Student: An arginine on one of the target's helices meets aromatic side chains from both chains of the starting antibody Fv. The target is large ribosomal subunit protein eL13 from a Candidatus Bathyarchaeota archaeon, possibly just one domain of it.

Its sequence is: MSIKAVVYRGRRKRFGKGFSVGELKAAGLSVREALALKIPVDVRRRTSHEENIRVLREYIAIVSRKEGLKEPAPSIGSGGSD

The starting design is: VH: EVQLVESGGGLVKPGGSLKLSCTASGFTSSFLFMSWVRQTPEKRLEWVAFIPTVNGNKYYPDTVKGRFTISRDNAENTLYLQMSSLKSEDTAIYYCARRGDNYLDYWGLGTTLTVSS VL: DIQMTQSPSSLSASLGGRVTITCKASQDILGELAWYQHKPGKGPRLLIHYADTLQPGIPSRFSGSGSGRDYSFSISNLEPEDVATYYCLQAFSEYSFGAGTKLELK

The two are predicted to dock like this:
């Protein structure tokens, strides 16, 4: 699965060259890590869009599941069962 | 708690081969990136191999490319480094490391390789 | 390949003092720099990532700064446990470490 960053030209949204370094940092990735996962990176873009950060986080979760790595189950403790 | 334990180090003659292992225990969370980093007798740290996924690309510096192969077995929670054509400059303490939340933040205690006549 | 020039190679300082270590990259690494502490018999310990962000659990007397090619790391209020070798790491391209700085107490 390939992922794409969005950028804006005026009010028009388009797919850009890649994710900015700021977006990668917000998603907890270094540039090296992003490139190793074949995530496109645009080192010149200075903008940071929340939807791109969300796309990166979802992609990391997808790749982790494909590797067969367990995701910790969220635990919502209701007292007193059993 | 996460614990990384390297093994397989030893004394090898130049030209020889050796396979290092790193077993991860105490974790149930996902992590993608694993690496081998070595410390030379001069106390320099050198990255020697990087693997993001089992079937993805594997990365090496030119100093070891063609001689070292990194691999991982997610079912066994184990990282490997197959080394061949060993040289005296490969003498080092070899650490496995993985990315937890940021960069390489989980490291083992290291296993020592000595390459000597 | 990105060369990391770390200075100084060694330091001697008093308890309670302050030290500063620098790393200069051969090209812009856009803040993709980490600082590690290494003690014999242990694996390196990550202190600071993304040039200036302290790892959880690391005391605030450790700090980092810098951008572009030039990065600094400081320890204030030095304690005996800070005796170690310190390394910078660039994670922009092909991981590379500085040569290390050995810190000793007077």
């Amino acid at each position: 699965m390939s992922i794409k960053a969005v950028v804006y030209r005026g009010r028009r949204k388009r797919f850009g060259k890649g994710f900015s370094v700021g977006e990668l940092k917000a998603a907890g990735l270094s540039v090296r890590e992003a490139l190793a996962l074949k995530i496109p990176v645009d080192v010149r873009r200075r903008t940071s869009h929340e939807e791109n950060i969300r796309v990166l986080r979802e992609y990391i979760a997808i790749v982790s599941r494909k590797e067969g790595l367990k995701e910790p189950a969220p635990s919502i403790g209701s007292g007193g069962s059993d | 708690e996460v614990q990384l334990v390297e093994s397989g180090g030893g004394l090898v003659k130049p030209g020889g081969s050796l396979k290092l292992s790193c077993t991860a225990s105490g974790f149930t969370s996902s992590f993608l990136f694993m690496s081998w980093v070595r410390q030379t007798p001069e106390k320099r740290l050198e990255w020697v191999a990087f693997i993001p996924t089992v079937n993805g690309n594997k990365y090496y510096p030119d100093t070891v490319k063609g001689r070292f192969t990194i691999s991982r077995d997610n079912a066994e929670n184990t990282l490997y480094l197959q080394m061949s054509s060993l040289k005296s400059e490969d003498t080092a303490i070899y650490y496995c490391a993985r990315r937890g939340d940021n960069y390489l933040d989980y490291w083992g205690l290291g296993t020592t390789l000595t390459v000597s006549s | 390949d990105i060369q990391m020039t770390q200075s100084p190679s060694s330091l001697s300082a008093s308890l309670g003092g302050r030290v500063t270590i620098t790393c200069k990259a051969s090209q812009d690494i856009l803040g993709e720099l980490a600082w590690y502490q290494h003690k014999p018999g242990k694996g390196p310990r990550l202190l600071i990532h993304y040039a200036d962000t302290l790892q959880p659990g690391i005391p605030s007397r450790f700090s980092g700064s810098g951008s572009g090619r030039d990065y600094s790391f400081s320890i204030s209020n030095l304690e005996p446990e800070d005796v170690a070798t310190y390394y910078c790491l660039q994670a922009f391209s092909e991981y590379s470490f500085g040569a290390g700085t050995k810190l000793e107490l007077k």

How should I picture the site?

Tutor: That arginine is Arg32, in a stretch from Val21 to Leu37 that both antibody chains contact. The heavy chain also reaches a second patch around target Glu67 and Leu69. Antibody residues are marked heavy or light, and numbering is sequential along each chain. Every structure and change in binding here is computed, and none is measured. Each round makes substitutions in the template, meaning the best design so far.

Student: What happens with heavy F33Y and light F92M?

Tutor: The pair comes out behind in the prediction. In CDR-H1, tyrosine still rests against target Leu29, Glu33 and Leu37, while in CDR-L3, methionine still meets target Val31 and Val43. The partners are unchanged, so the contacts don't explain the loss.

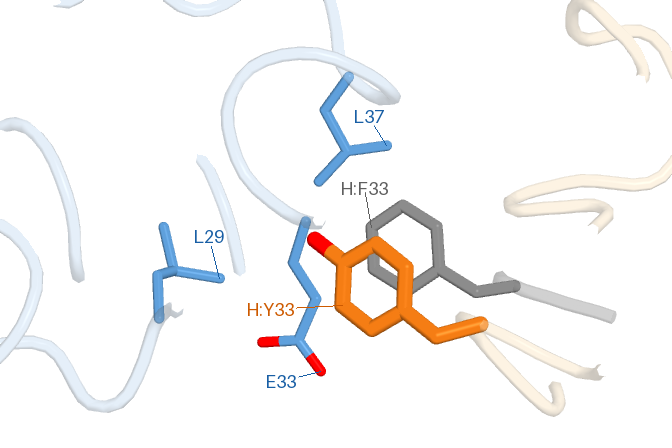
Heavy F33Y beside target Leu29, Glu33 and Leu37, with the old side chain gray, the new one orange and target residues blue. Throughout, dashed lines are the polar contacts of just the one model drawn; only those that persist from model to model count as bonds in the text.

Student: How about light D52E with light E94I?

Tutor: That is a much poorer predicted binder. Light Asp52 in CDR-L2 and light Glu94 in CDR-L3 only graze target Lys25 and Arg32, respectively, yet the variant cannot be placed reliably. Lengthening one acid and removing the other may upset the fit to these positive residues.

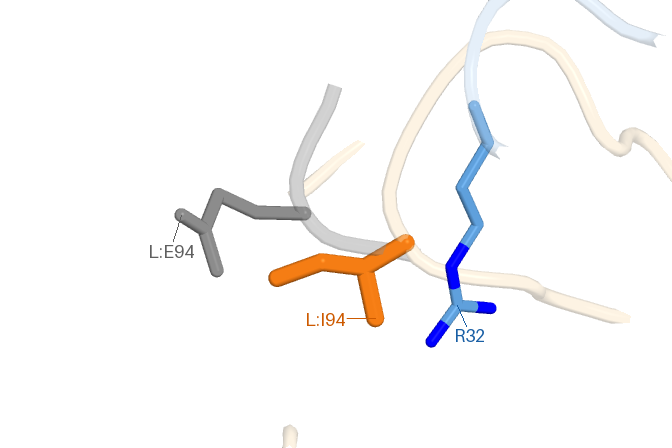
Light E94I near target Arg32.

Student: And light E32N with light A91N?

Tutor: Together they are expected to enhance affinity, and both enter the template. Light Asn32 in CDR-L1 keeps the glutamate's hydrogen bond to the target Val31 backbone. Where alanine made only glancing contact, light Asn91 lies against target Ser30 and hydrogen-bonds through its backbone to Ser30 and the Arg32 backbone. Elsewhere, light Asp52 gains a salt bridge to target Lys25, while heavy Asn74 loses a hydrogen bond to target Glu67. The light loops may sit more snugly, though neither substitution can take the credit alone.

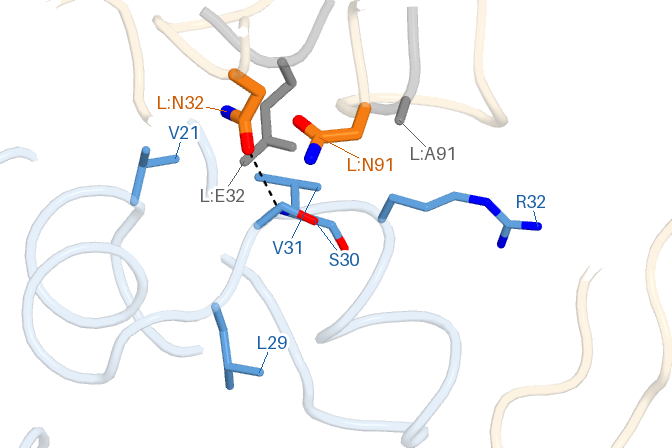
Light E32N and A91N with target Ser30, Val31 and Arg32.

Student: What do heavy F33R and heavy V54R do?

Tutor: They fall far behind in the prediction, with no dependable binding arrangement. In the template, heavy Phe33 covers target Glu33 and Leu37, and heavy Val54 in CDR-H2 bonds through its backbone to target Glu67. Arginines might seem to suit those glutamates, but long charged chains may fit poorly here.

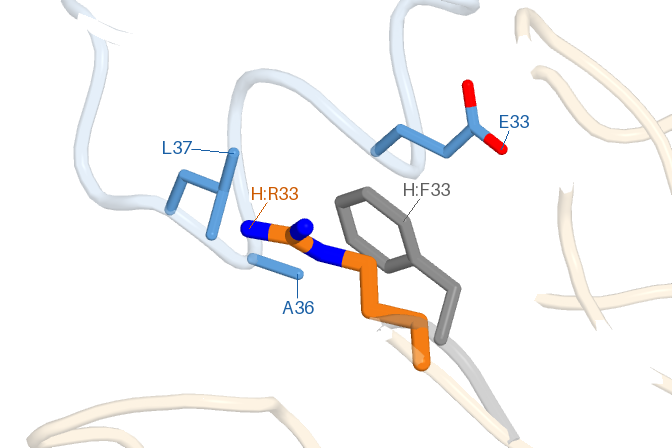
Heavy F33R overlaid on the template's pose, by target Glu33, Ala36 and Leu37.

Student: What about heavy F33G alone?

Tutor: It is expected to reduce affinity sharply. Glycine removes the ring lying on target Glu33 and Leu37, and the antibody's placement becomes uncertain. As the only substitution, it suggests that this ring's packing is an important support.

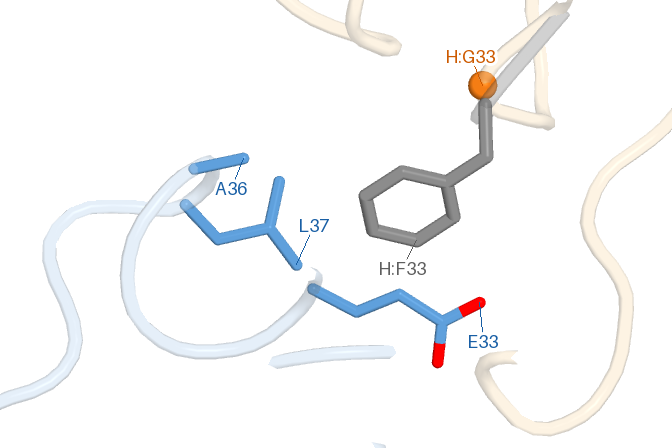
Heavy F33G laid onto the template's pose, with target Glu33, Ala36 and Leu37.

Student: How does heavy R99H, in CDR-H3, fare?

Tutor: It makes a far poorer predicted binder. Arginine forms a salt bridge with target Glu33 and a hydrogen bond to the target Gly28 backbone. Histidine, shorter and mostly neutral, still hydrogen-bonds to Glu33 but makes neither original link. The antibody shifts, light Asn32 loses target Val31, and light Asp52 loses its salt bridge. Reach and charge probably both matter.

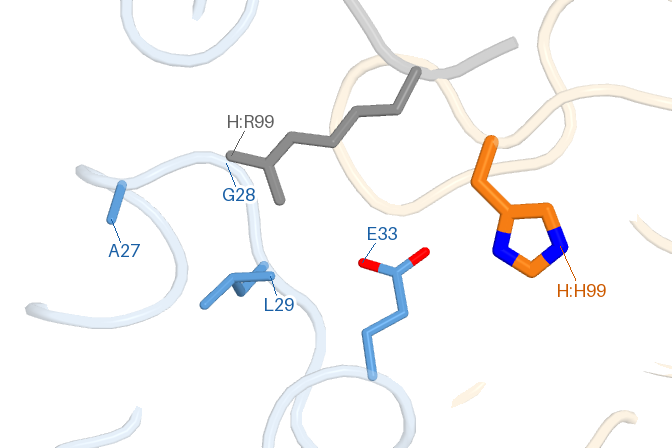
Heavy R99H among target Gly28, Leu29 and Glu33.

Student: Suppose we combine heavy F50G and light F92W?

Tutor: The prediction puts that far behind, without a trustworthy pose. Heavy Phe50 in CDR-H2 normally sits against target Arg32 and Ala36, and light Phe92 against target Val31 and Val43. Glycine could leave a hollow, tryptophan could crowd the valines, or both.

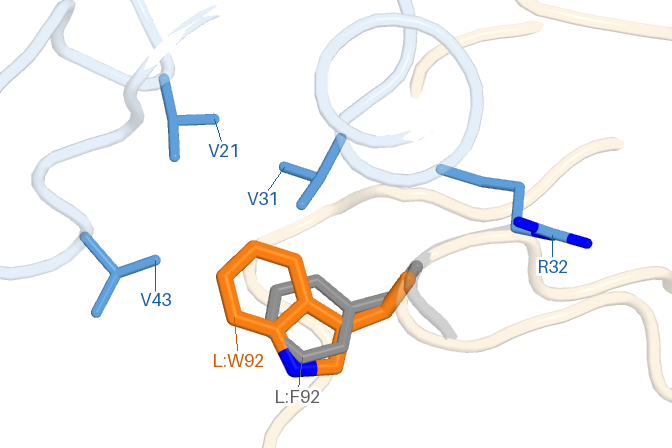
Light F92W superimposed on the template's pose, near target Val31, Arg32 and Val43.

Student: What follows from heavy F27H with heavy F33H?

Tutor: A large drop in affinity is expected, and no clear pose emerges. Of these CDR-H1 residues, heavy Phe27 has no lasting target contact, while heavy Phe33 meets target Glu33 and Leu37. A smaller, more polar ring may cover the leucine badly, though the other substitution could also disturb the loop.

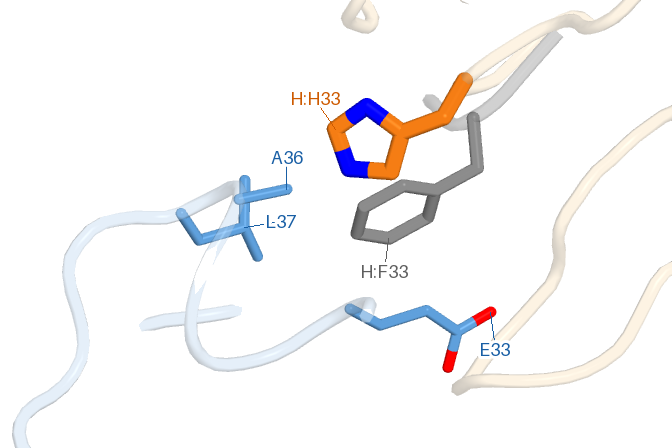
Heavy F33H placed on the template's pose, beside target Glu33, Ala36 and Leu37.

Student: And heavy Y103S?

Tutor: It comes out about level in the prediction, so the template stays. The CDR-H3 tyrosine leans on target Ser30, whereas serine just brushes target Glu33. Heavy Asn74 and Asn77 gain contact with target Leu69, and light Glu94 loses a salt bridge to target Arg32. These changes may offset each other.

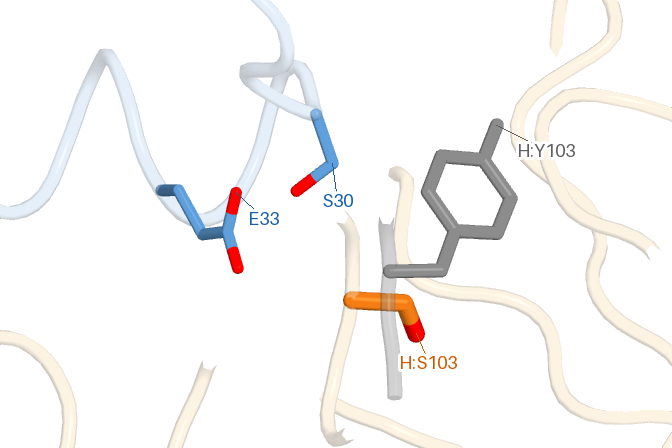
Heavy Y103S with target Ser30 and Glu33.

Student: What if heavy R99H is paired with light E94P?

Tutor: Predicted binding is much poorer, with no settled placement. The template's salt bridges from these positions to target Glu33 and Arg32 can no longer form. The histidine is already very costly alone, so this says little about the proline.

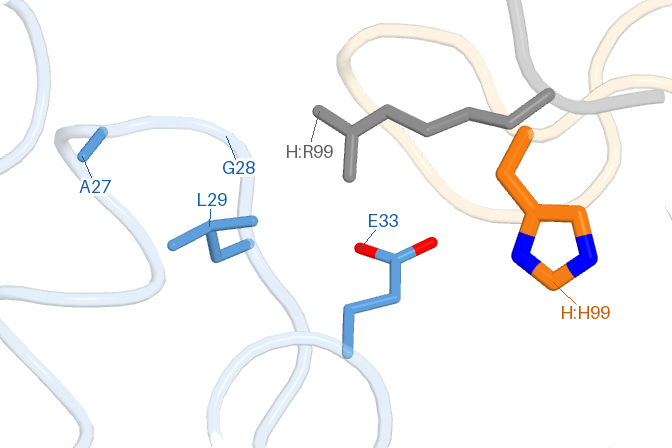
Heavy R99H next to target Gly28, Leu29 and Glu33.

Student: How do light L30Y and light E94S compare with the template?

Tutor: They come out ahead in the prediction and are carried forward. In CDR-L1, tyrosine meets target Val21 and Val43 as leucine does, perhaps covering them more fully. Serine gives up the salt bridge and hardly reaches target Arg32, so that bridge appears dispensable here. Heavy Leu32 trades target Ser64 for Leu69, and heavy Asn74 regains its hydrogen bond to target Glu67. Which substitution drives the gain is unresolved.

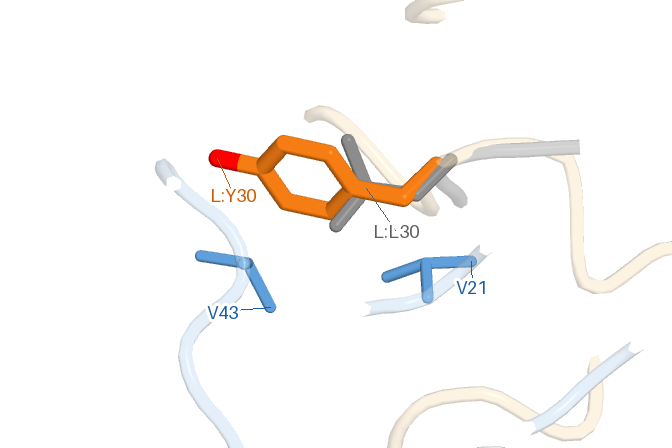
Light L30Y beside target Val21 and Val43.

Student: What does heavy F27Y change?

Tutor: Expected affinity is about the same, and phenylalanine stays. Neither ring touches the target consistently, which may be why the extra hydroxyl is tolerated. Heavy Leu32 loses contact with target Leu69 at no evident cost.

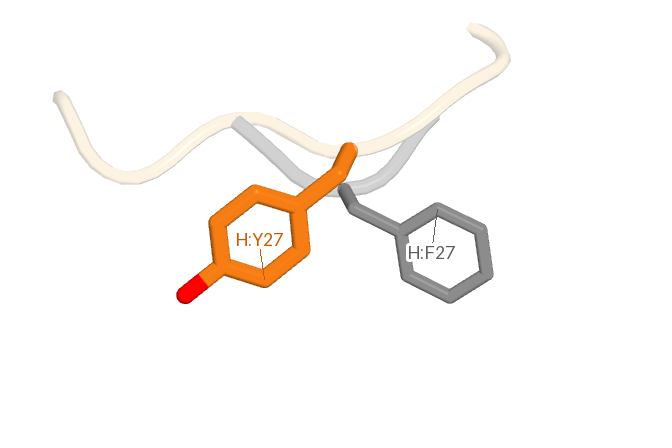
Heavy F27Y with the template laid onto the new pose and no target residue close enough to draw.

Student: And light Y30K?

Tutor: That lands far behind in the prediction, and the complex has no convincing arrangement. Target Val21 and Val43 offer a nonpolar surface that accepts leucine or tyrosine. Lysine's charge is probably ill suited to it.

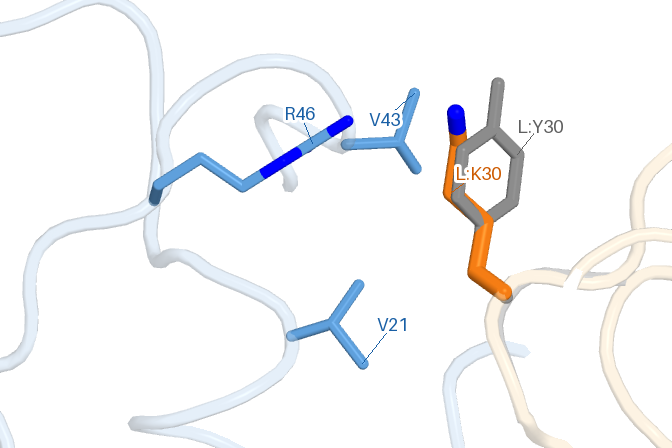
Light Y30K overlaid on the template's pose, near target Val21, Val43 and Arg46.

Student: What about heavy D101P, in CDR-H3?

Tutor: It is a better predicted binder and becomes the template. Aspartate only skims target Gly28, and proline has no persistent contact, so the benefit looks indirect. Heavy Tyr103 moves from target Ser30 onto Gly28 and hydrogen-bonds to the target Lys25 backbone. Heavy Ser29 also gains a backbone-to-backbone bond with target Lys70. Proline may hold the loop in a useful shape, or removing the charge may help.

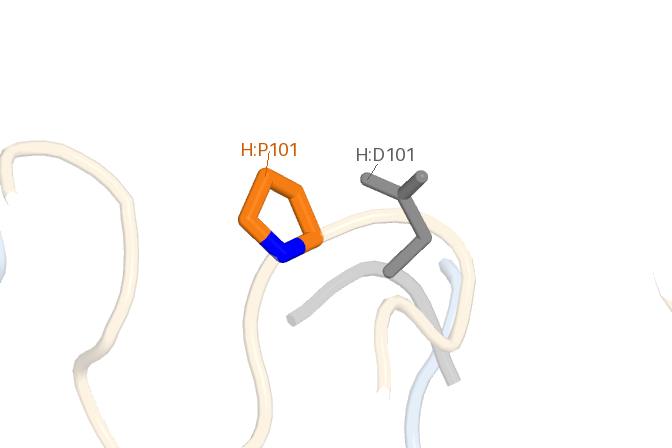
Heavy D101P, with no target residue near enough to show.

Student: How does the round with heavy S30G and heavy V54A go?

Tutor: The prediction is roughly a tie, so neither is kept. Glycine in CDR-H1, like serine, scarcely reaches target Leu69. Alanine keeps the hydrogen bond to target Glu67, understandably, since it comes from the antibody backbone. The bond between heavy Ser29 and target Lys70 disappears.

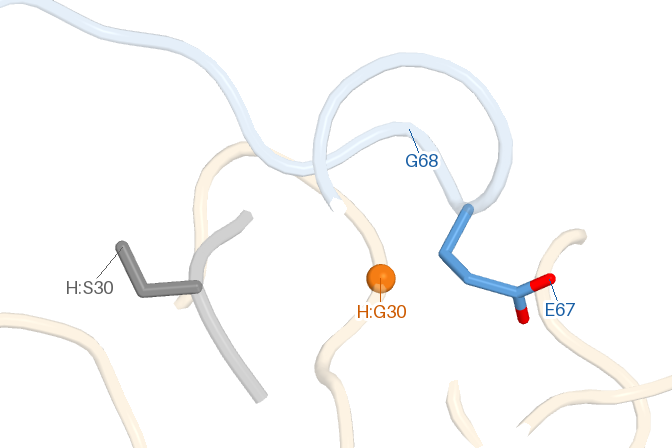
Heavy S30G near target Glu67 and Gly68, with the template laid onto the new pose.

Student: What of heavy F50V with heavy N102T?

Tutor: They are expected to reduce affinity greatly, and the antibody sits differently. Valine loses the ring's contacts with target Arg32 and Ala36, while heavy position 102 in CDR-H3 has no regular partner before or after. Both rounds that remove heavy Phe50 fare badly, which suggests its bulk matters, but neither isolates it.

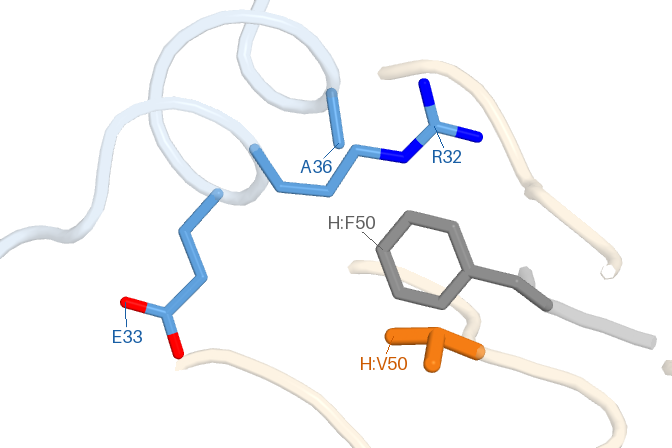
Heavy F50V by target Arg32, Glu33 and Ala36.

Student: And light D52E together with light N91F?

Tutor: The result is a far poorer predicted binder whose position is uncertain. In the template, light Asp52 pairs with target Lys25, and light Asn91 bonds to target Ser30 and Arg32. A phenyl ring may be too large for such a close approach. However, light D52E appears in two heavily penalized pairs and could contribute.

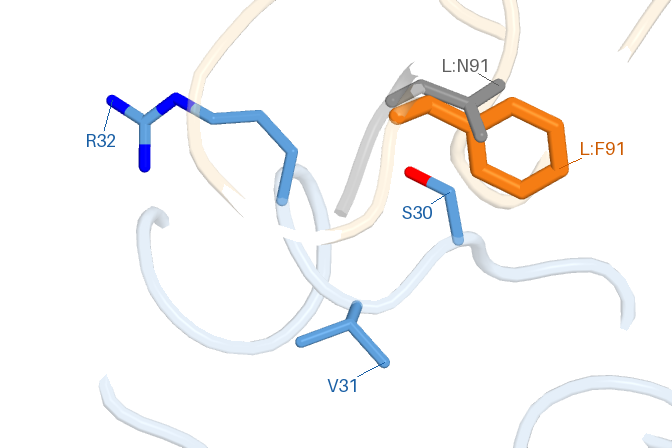
Light N91F laid onto the template's pose, with target Ser30, Val31 and Arg32.

Student: What happens with light Y50R, in CDR-L2?

Tutor: It trails far behind in the prediction. Tyrosine spreads across target Val21, Lys25, Leu29 and Ser30 and hydrogen-bonds to the Leu29 backbone. Arginine merely grazes target Lys25, Ala27 and Gly28. The antibody shifts, and despite some new contacts, the heavy chain loses backbone bonds to target Glu67 and Lys70. Losing the broad ring and bringing positive charge near a lysine may both hurt.

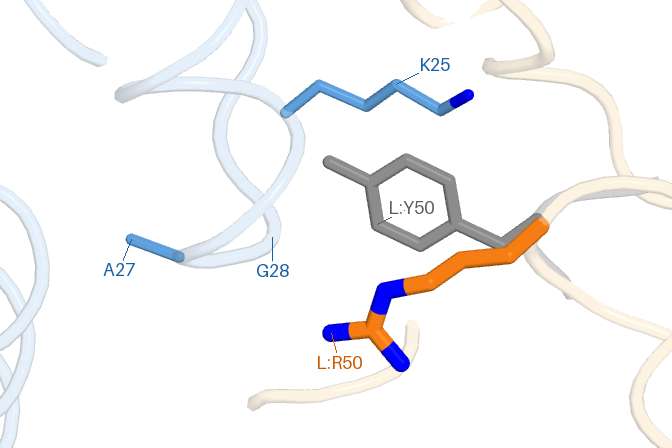
Light Y50R near target Lys25, Ala27 and Gly28, with the template laid onto the new pose.

Student: Which design is best overall?

Tutor: The one carrying light L30Y, E32N, A91N and E94S with heavy D101P. It is a far better predicted binder than the start, with a confidently modelled interface.

Its sequence is: VH: EVQLVESGGGLVKPGGSLKLSCTASGFTSSFLFMSWVRQTPEKRLEWVAFIPTVNGNKYYPDTVKGRFTISRDNAENTLYLQMSSLKSEDTAIYYCARRGPNYLDYWGLGTTLTVSS VL: DIQMTQSPSSLSASLGGRVTITCKASQDIYGNLAWYQHKPGKGPRLLIHYADTLQPGIPSRFSGSGSGRDYSFSISNLEPEDVATYYCLQNFSSYSFGAGTKLELK

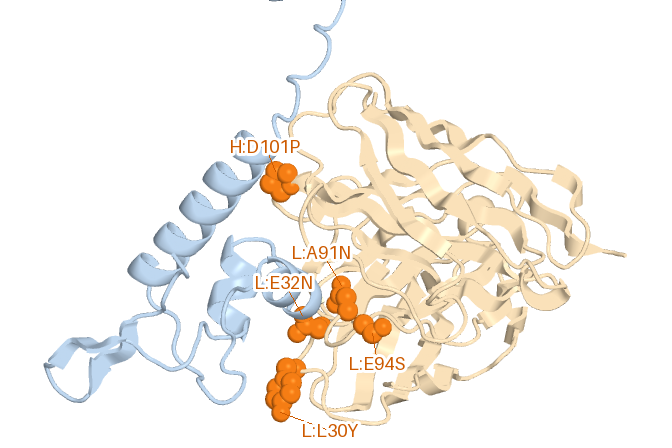
The final complex, with the target pale blue, the antibody pale orange and side chains that differ from the start as orange spheres.

Student: So what does this target want from a binder?

Tutor: The predictions favor aromatic cover combined with hydrogen bonds to the target's backbone. Single substitutions give the clearest support to heavy Phe33 over target Glu33 and Leu37, light Tyr50 across target Lys25 and Leu29, and heavy Arg99 linking target Gly28 and Glu33. They also support a large uncharged side chain at light position 30, facing target Val43.

Paired substitutions less directly favor asparagines at light 32 and 91, phenylalanines at heavy 50 and light 92, and aspartate at light 52. Target Arg32 seems well served by surrounding rings and backbone bonds, even without the salt bridge from light 94. Proline is favored at heavy 101, perhaps for loop shape, while heavy 27, 30, 54 and 103 tolerate some change.

The predictions argue against stripping away the central rings, replacing heavy Arg99 with histidine, or putting positive charge at light 30 or 50.